Q: What are the starting sequences, and how does the binder sit?

A: The target is an Mth938-like domain-containing protein from Sphingomonadaceae: MKDDVFPDGLLLSPVRALAWADAPGVDALTVAALGDLFATESRPEFLLLGTGAGLRQPPRAFVRAVEALGIGVEAMDSRAAARAWGVLRAEDRQIVAALLPL

The starting binder is a nanobody, numbered sequentially along its chain: QVQLVESGGGLVQAGGSLRLSCAASGSISDKEFIGWYRQAPGKQRELVAAIVKGYPPRYADSVKGRFTLSRDNAKNTVYLQMNSLKPEDTAVYYCNVADGDDYWGQGTQVTVSS

All structures here, and every gain, loss or tie, are computational estimates rather than measurements.

The nanobody lies against the target's helical residues A61, R64, A65, A68 and L69, and the neighboring T30, V31 and F38. From CDR1, E32 hydrogen-bonds to the backbone of target V31, and F33 rests on target R64, A65 and A68. From CDR2, V52 and Y55 cover target V31 and L69, with Y55 also reaching target F38. In CDR3, A98 touches target A61 and D102 forms a salt bridge with target R64. Framework residues L47 and W104 meet target A68 and R64, respectively.

Each round mutates the template, meaning the best binder so far, and is judged against it.

Q: Could D102W give the binder a tighter predicted hold on the target?

A: No, a looser one. The CDR3 aspartate pairs with target R64, whereas tryptophan is bulky and uncharged. No reliable pose emerges for the variant, so blaming the missing charge is only an inference. The template stays.

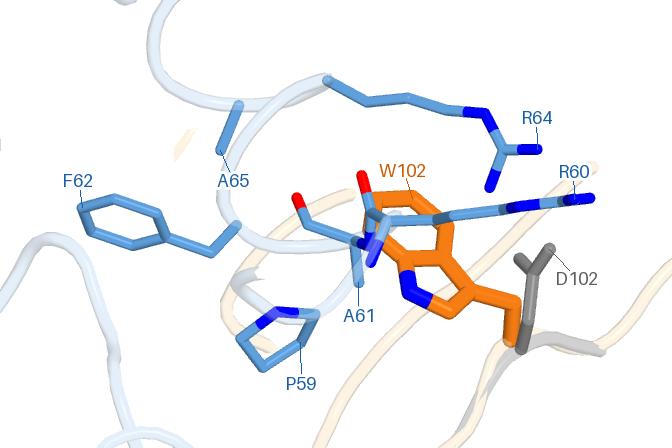
D102W laid onto the earlier pose near target R60, A61 and R64, with the old side chain gray, the new one orange and target residues blue. The close-ups each come from a single predicted structure, whose polar contacts are dashed; a bond that most other predictions lack is treated as absent in the text.

Q: Tell me if G100V compromises predicted binding.

A: It doesn't; it strengthens it. Glycine at this CDR3 position only grazes target A61, while valine settles against A28 in a target loop. A small nonpolar side chain probably adds useful contact where glycine has none to offer. G100V joins the template.

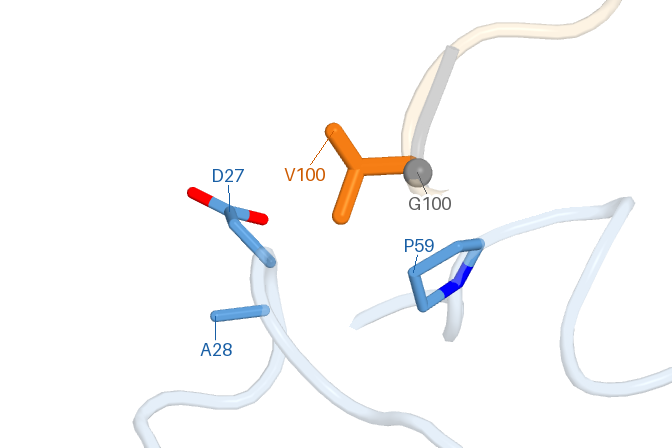
G100V with target D27, A28 and P59.

Q: Evaluate R58W: better binder, worse binder, or equivalent?

A: A far worse binder, by prediction. R58 in CDR2 lies against target L69 and hydrogen-bonds to the backbone of target A68, though it also sits near the like charge of target R43. Tryptophan removes that charge but yields no trustworthy pose. Its rigid rings may not fit where a flexible chain does.

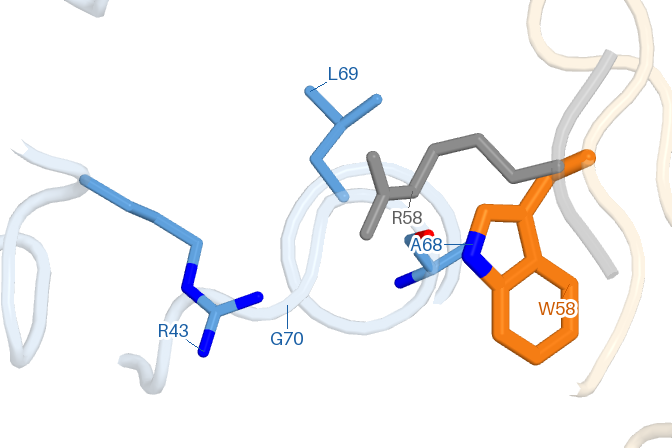
R58W with target R43, A68, L69 and G70.

Q: Could R58K tighten the modelled hold?

A: No, the hold stays similar. Lysine loses arginine's hydrogen bond and only brushes target A68 and L69, so those contacts appear dispensable. It is still positively charged, and the template keeps R58.

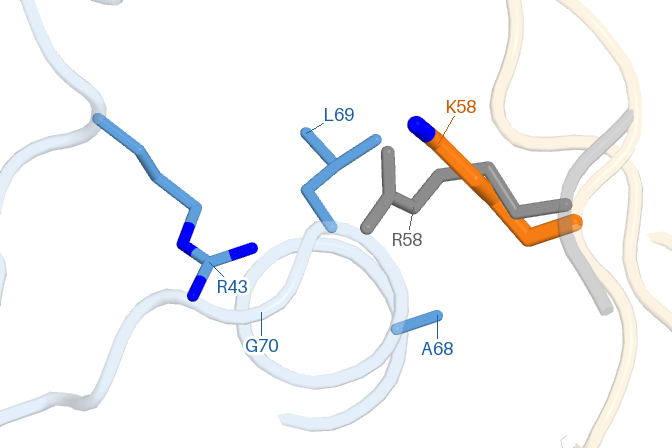
R58K with target R43, A68, L69 and G70.

Q: Tell me if Y55L compromises binding.

A: Yes, predicted binding is severely compromised. In the template, this CDR2 tyrosine lies across target V31 and L69. Leucine is hydrophobic too, but the variant has no dependable pose. The patch may need the reach and flat face of a ring.

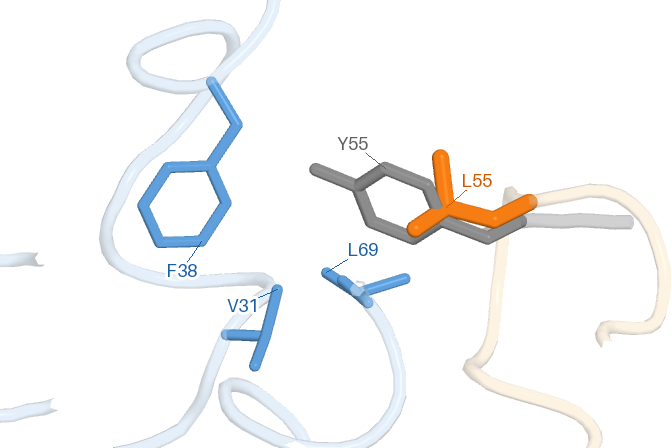
Y55L laid onto the earlier pose, with target V31, F38 and L69.

Q: Evaluate V52L: better, worse, or equivalent?

A: Far worse, as modelled. V52 in CDR2 nestles among target V31, A65 and L69. With leucine, the complex cannot be placed with confidence. The chemistry is similar, which suggests that the longer, differently branched side chain crowds a snug site.

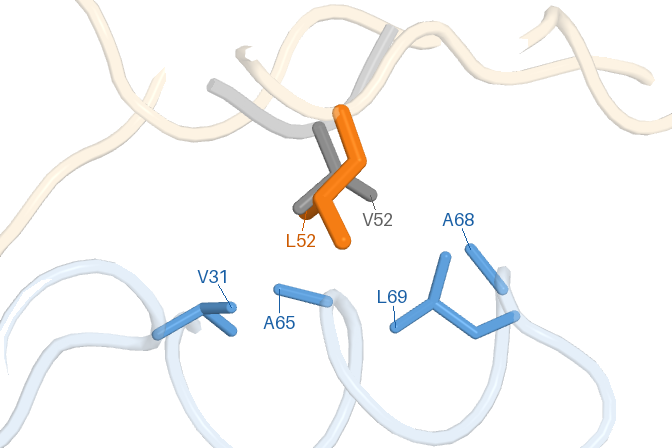
V52L with target V31, A65, A68 and L69.

Q: Could A50M give the binder a tighter hold?

A: No, a much looser hold is predicted. A50 in CDR2 only just reaches target A68, and methionine leaves no credible pose. A light contact need not mean spare room, and the alanine may be what lets the target's helix come so close.

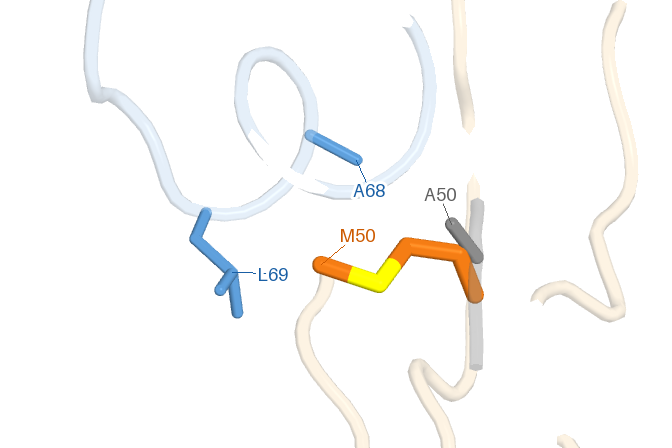
A50M with target A68 and L69.

Q: Tell me if R58Q compromises predicted binding.

A: It doesn't; it strengthens it. Glutamine gives up the backbone hydrogen bond but lies against target A68 and L69, with no positive charge to oppose target R43. Since lysine ties and tryptophan does far worse, the position seems to prefer a side chain that is both neutral and slender. R58Q is carried forward.

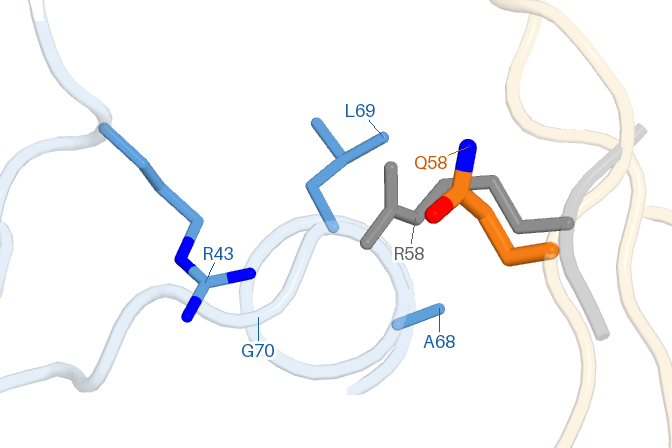
R58Q with target R43, A68, L69 and G70.

Q: Evaluate E32Q: better binder, worse binder, or equivalent?

A: Equivalent, as computed. E32 in CDR1 touches target T30, V31 and A65 and hydrogen-bonds to the V31 backbone. Glutamine keeps that bond and the T30 contact but drops the other packing. The negative charge therefore looks unnecessary, and the template keeps E32.

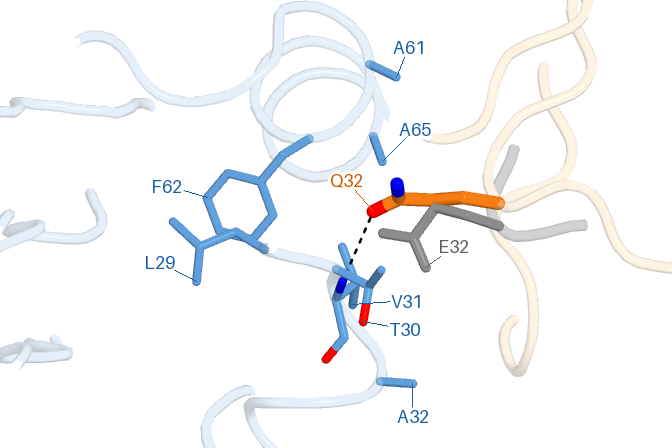
E32Q with nearby target residues, including T30, V31, A32 and A65.

Q: Could D102Y give a tighter hold on the target?

A: No, the predicted hold is far looser. Tyrosine trades the salt bridge with target R64 for packing against target R60, and the binder shifts. Binder Y37 comes away from target R64, and binder V52 from target V31. The new contact apparently cannot repay those losses.

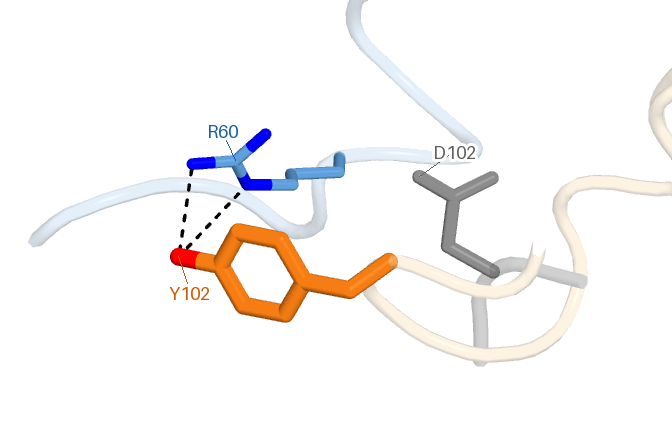
D102Y with target R60, the old binder laid onto the new pose.

Q: Tell me if D102Q compromises binding.

A: Yes, heavily, according to the prediction. Glutamine hydrogen-bonds to target R64, but the salt bridge is gone, as is binder Y37's contact with that arginine. A neutral hydrogen bond seems a poor substitute for the charge pair.

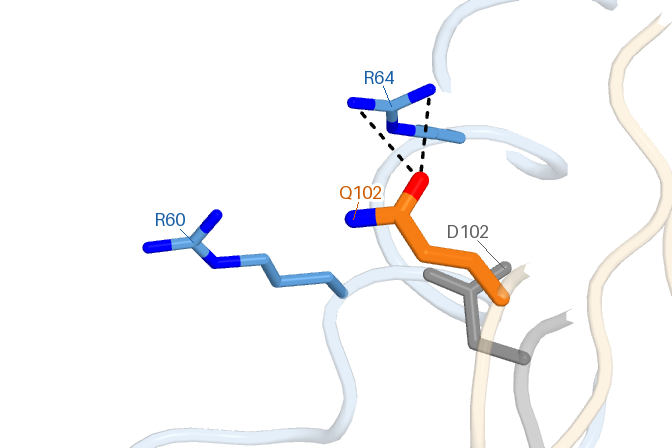
D102Q with target R60 and R64.

Q: Evaluate I34L: better, worse, or equivalent?

A: A better binder in the model. Neither residue at this CDR1 position makes lasting contact with the target. Elsewhere, binder W104 regains its packing against target R64, while binder E32 leaves target A65. Leucine may subtly reposition its neighbors, though the contacts don't establish the cause. I34L enters the template.

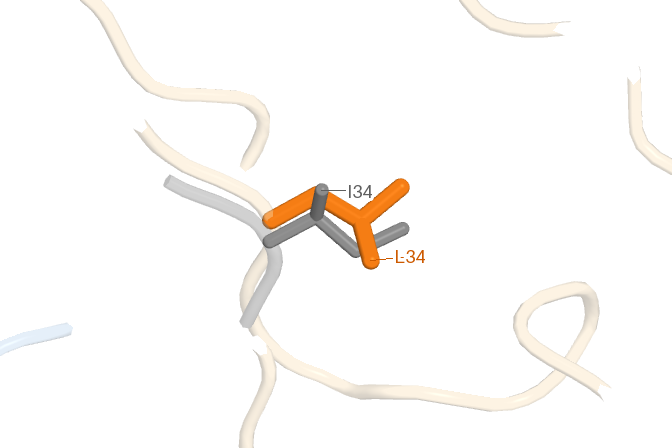
I34L, with no target residue close enough to be drawn.

Q: Could V52I tighten the predicted hold?

A: No, it loosens it. Isoleucine keeps target A65 and L69 and picks up A68, but loses V31. It shares valine's branching near the backbone, yet even one added carbon appears to spoil the fit. Together with the leucine result, this favors keeping V52.

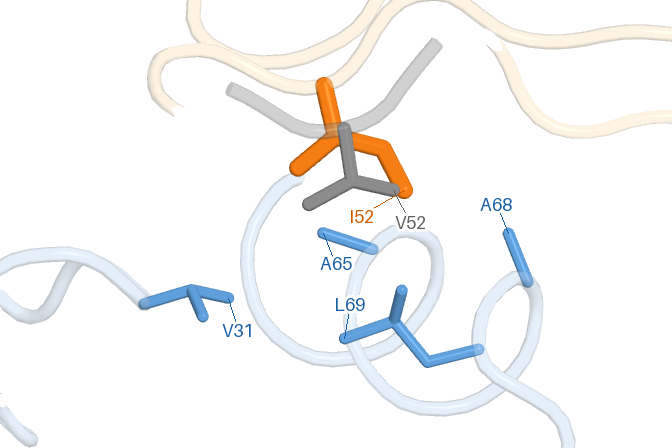
V52I with target V31, A65, A68 and L69.

Q: Tell me if D102N compromises binding.

A: Yes, modelled binding falls sharply. Asparagine hardly touches target R64, and binder E32's return to target A65 does not compensate. Because asparagine is nearly aspartate's shape without its charge, this is the clearest sign that the charge matters in this template.

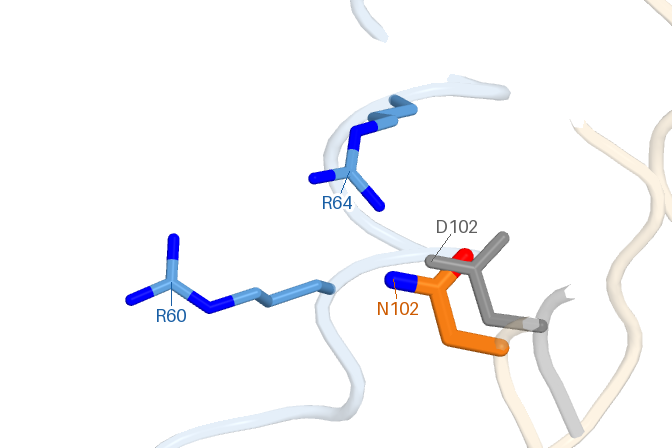
D102N with target R60 and R64.

Q: Evaluate D102G: better binder, worse binder, or equivalent?

A: A worse binder, by prediction. Glycine loses the salt bridge and scarcely meets target R64. Binder E32 gains target A61 and A65, but binder V100 leaves target A28 and binder W104 leaves target R64. Large, polar and minimal replacements all do worse than aspartate, and the lost charge is what they share.

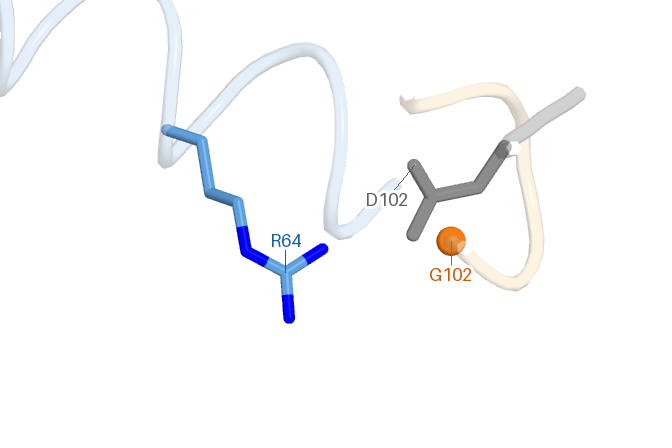
D102G with target R64.

Q: Could Y55W give the binder a tighter hold?

A: No, the computed hold stays similar. Tryptophan keeps target V31 and L69 and extends to F38. Binder E32 gains target A61 and A65, and binder Y37 hydrogen-bonds to target R64, but binder V100 loses target A28. The changes may offset each other. Either ring seems acceptable, and Y55 stays.

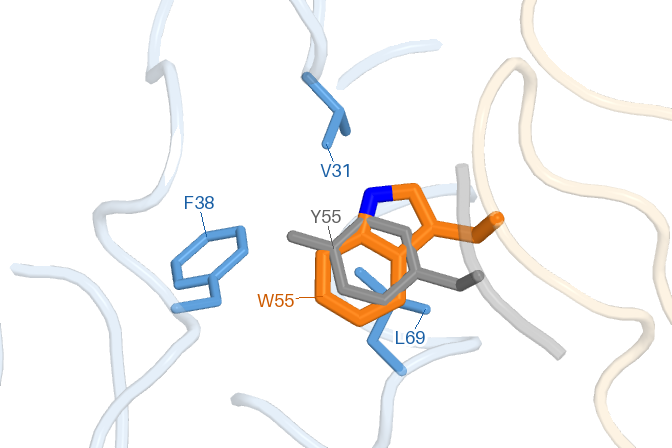
Y55W with target V31, F38 and L69.

Q: Tell me if Y55L compromises binding on the present template, which has gained R58Q and I34L.

A: Yes, predicted binding is again compromised, though less drastically. Leucine keeps target L69 but misses V31. Binder V52 loses target L69, and binder V100 loses target A28. Meanwhile binder E32 and F33 move against target A61, and binder D99 forms a backbone-to-backbone hydrogen bond with it. These gains fall short, supporting the idea that position 55 needs a ring to span the patch.

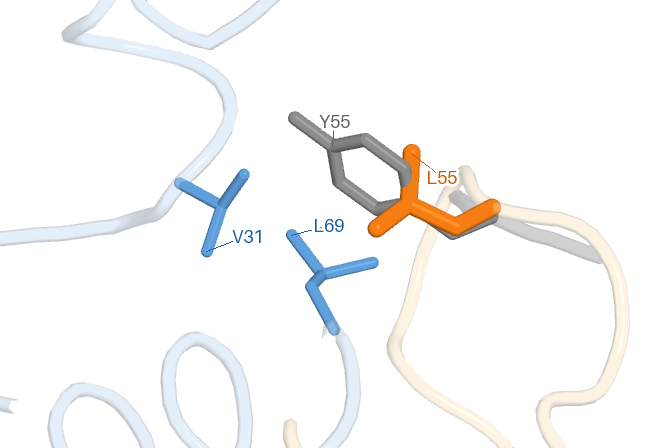
Y55L with target V31 and L69, the old binder laid onto the new pose.

Q: Evaluate N96Y: better, worse, or equivalent?

A: Better, as predicted. Asparagine at the base of CDR3 only skims target R64, whereas tyrosine packs against it. An aromatic face suits arginine's long chain and flat, charged tip. Binder D102 loses its salt bridge with that arginine, so the ring presumably more than replaces it. N96Y is carried forward.

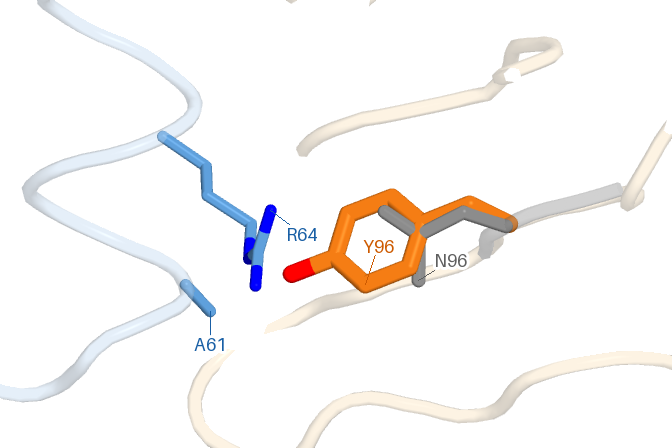
N96Y with target A61 and R64.

Q: Which design comes out best overall?

A: The one carrying I34L+R58Q+N96Y+G100V, which is predicted to bind far better than the start, with a confidently modelled interface: QVQLVESGGGLVQAGGSLRLSCAASGSISDKEFLGWYRQAPGKQRELVAAIVKGYPPQYADSVKGRFTLSRDNAKNTVYLQMNSLKPEDTAVYYCYVADVDDYWGQGTQVTVSS

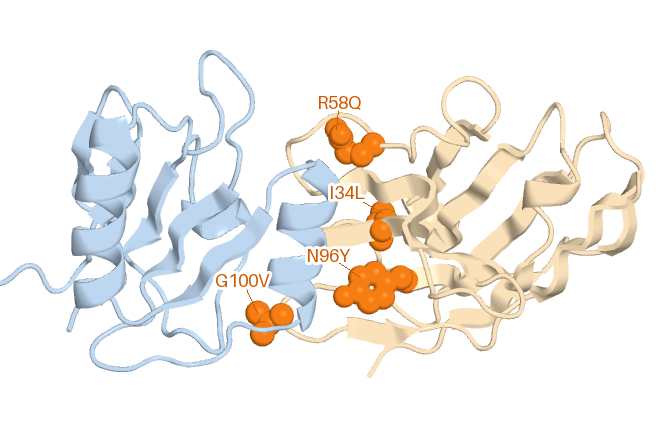
The final complex, with the target pale blue, the binder pale orange and side chains that differ from the start as orange spheres.

Q: What does this target want from a binder?

A: The predictions favor close, mostly nonpolar cover of target V31, A65, A68 and L69. On the binder, that means valine at 52, an aromatic ring at 55 and a small residue at 50, alongside F33 and L47, which are not varied here. Position 58 does best with neutral, slender glutamine, probably because target R43 is close. Position 32 accepts glutamate or glutamine, either able to hydrogen-bond to the target backbone; in the final design, E32 bonds to target A32.

Target R64 is the other focus, and the predictions favor surrounding it with the binder's aromatic F33, Y96 and W104. Aspartate at 102 beats every replacement tried, though all those comparisons precede Y96, which leaves it without its salt bridge. Valine at 100 extends the interface to target A28, and leucine at 34 seems to help indirectly.

The predictions argue against extra bulk at 50 or 52, tryptophan at 58, leucine at 55, and removing the charge at 102 while it pairs with target R64.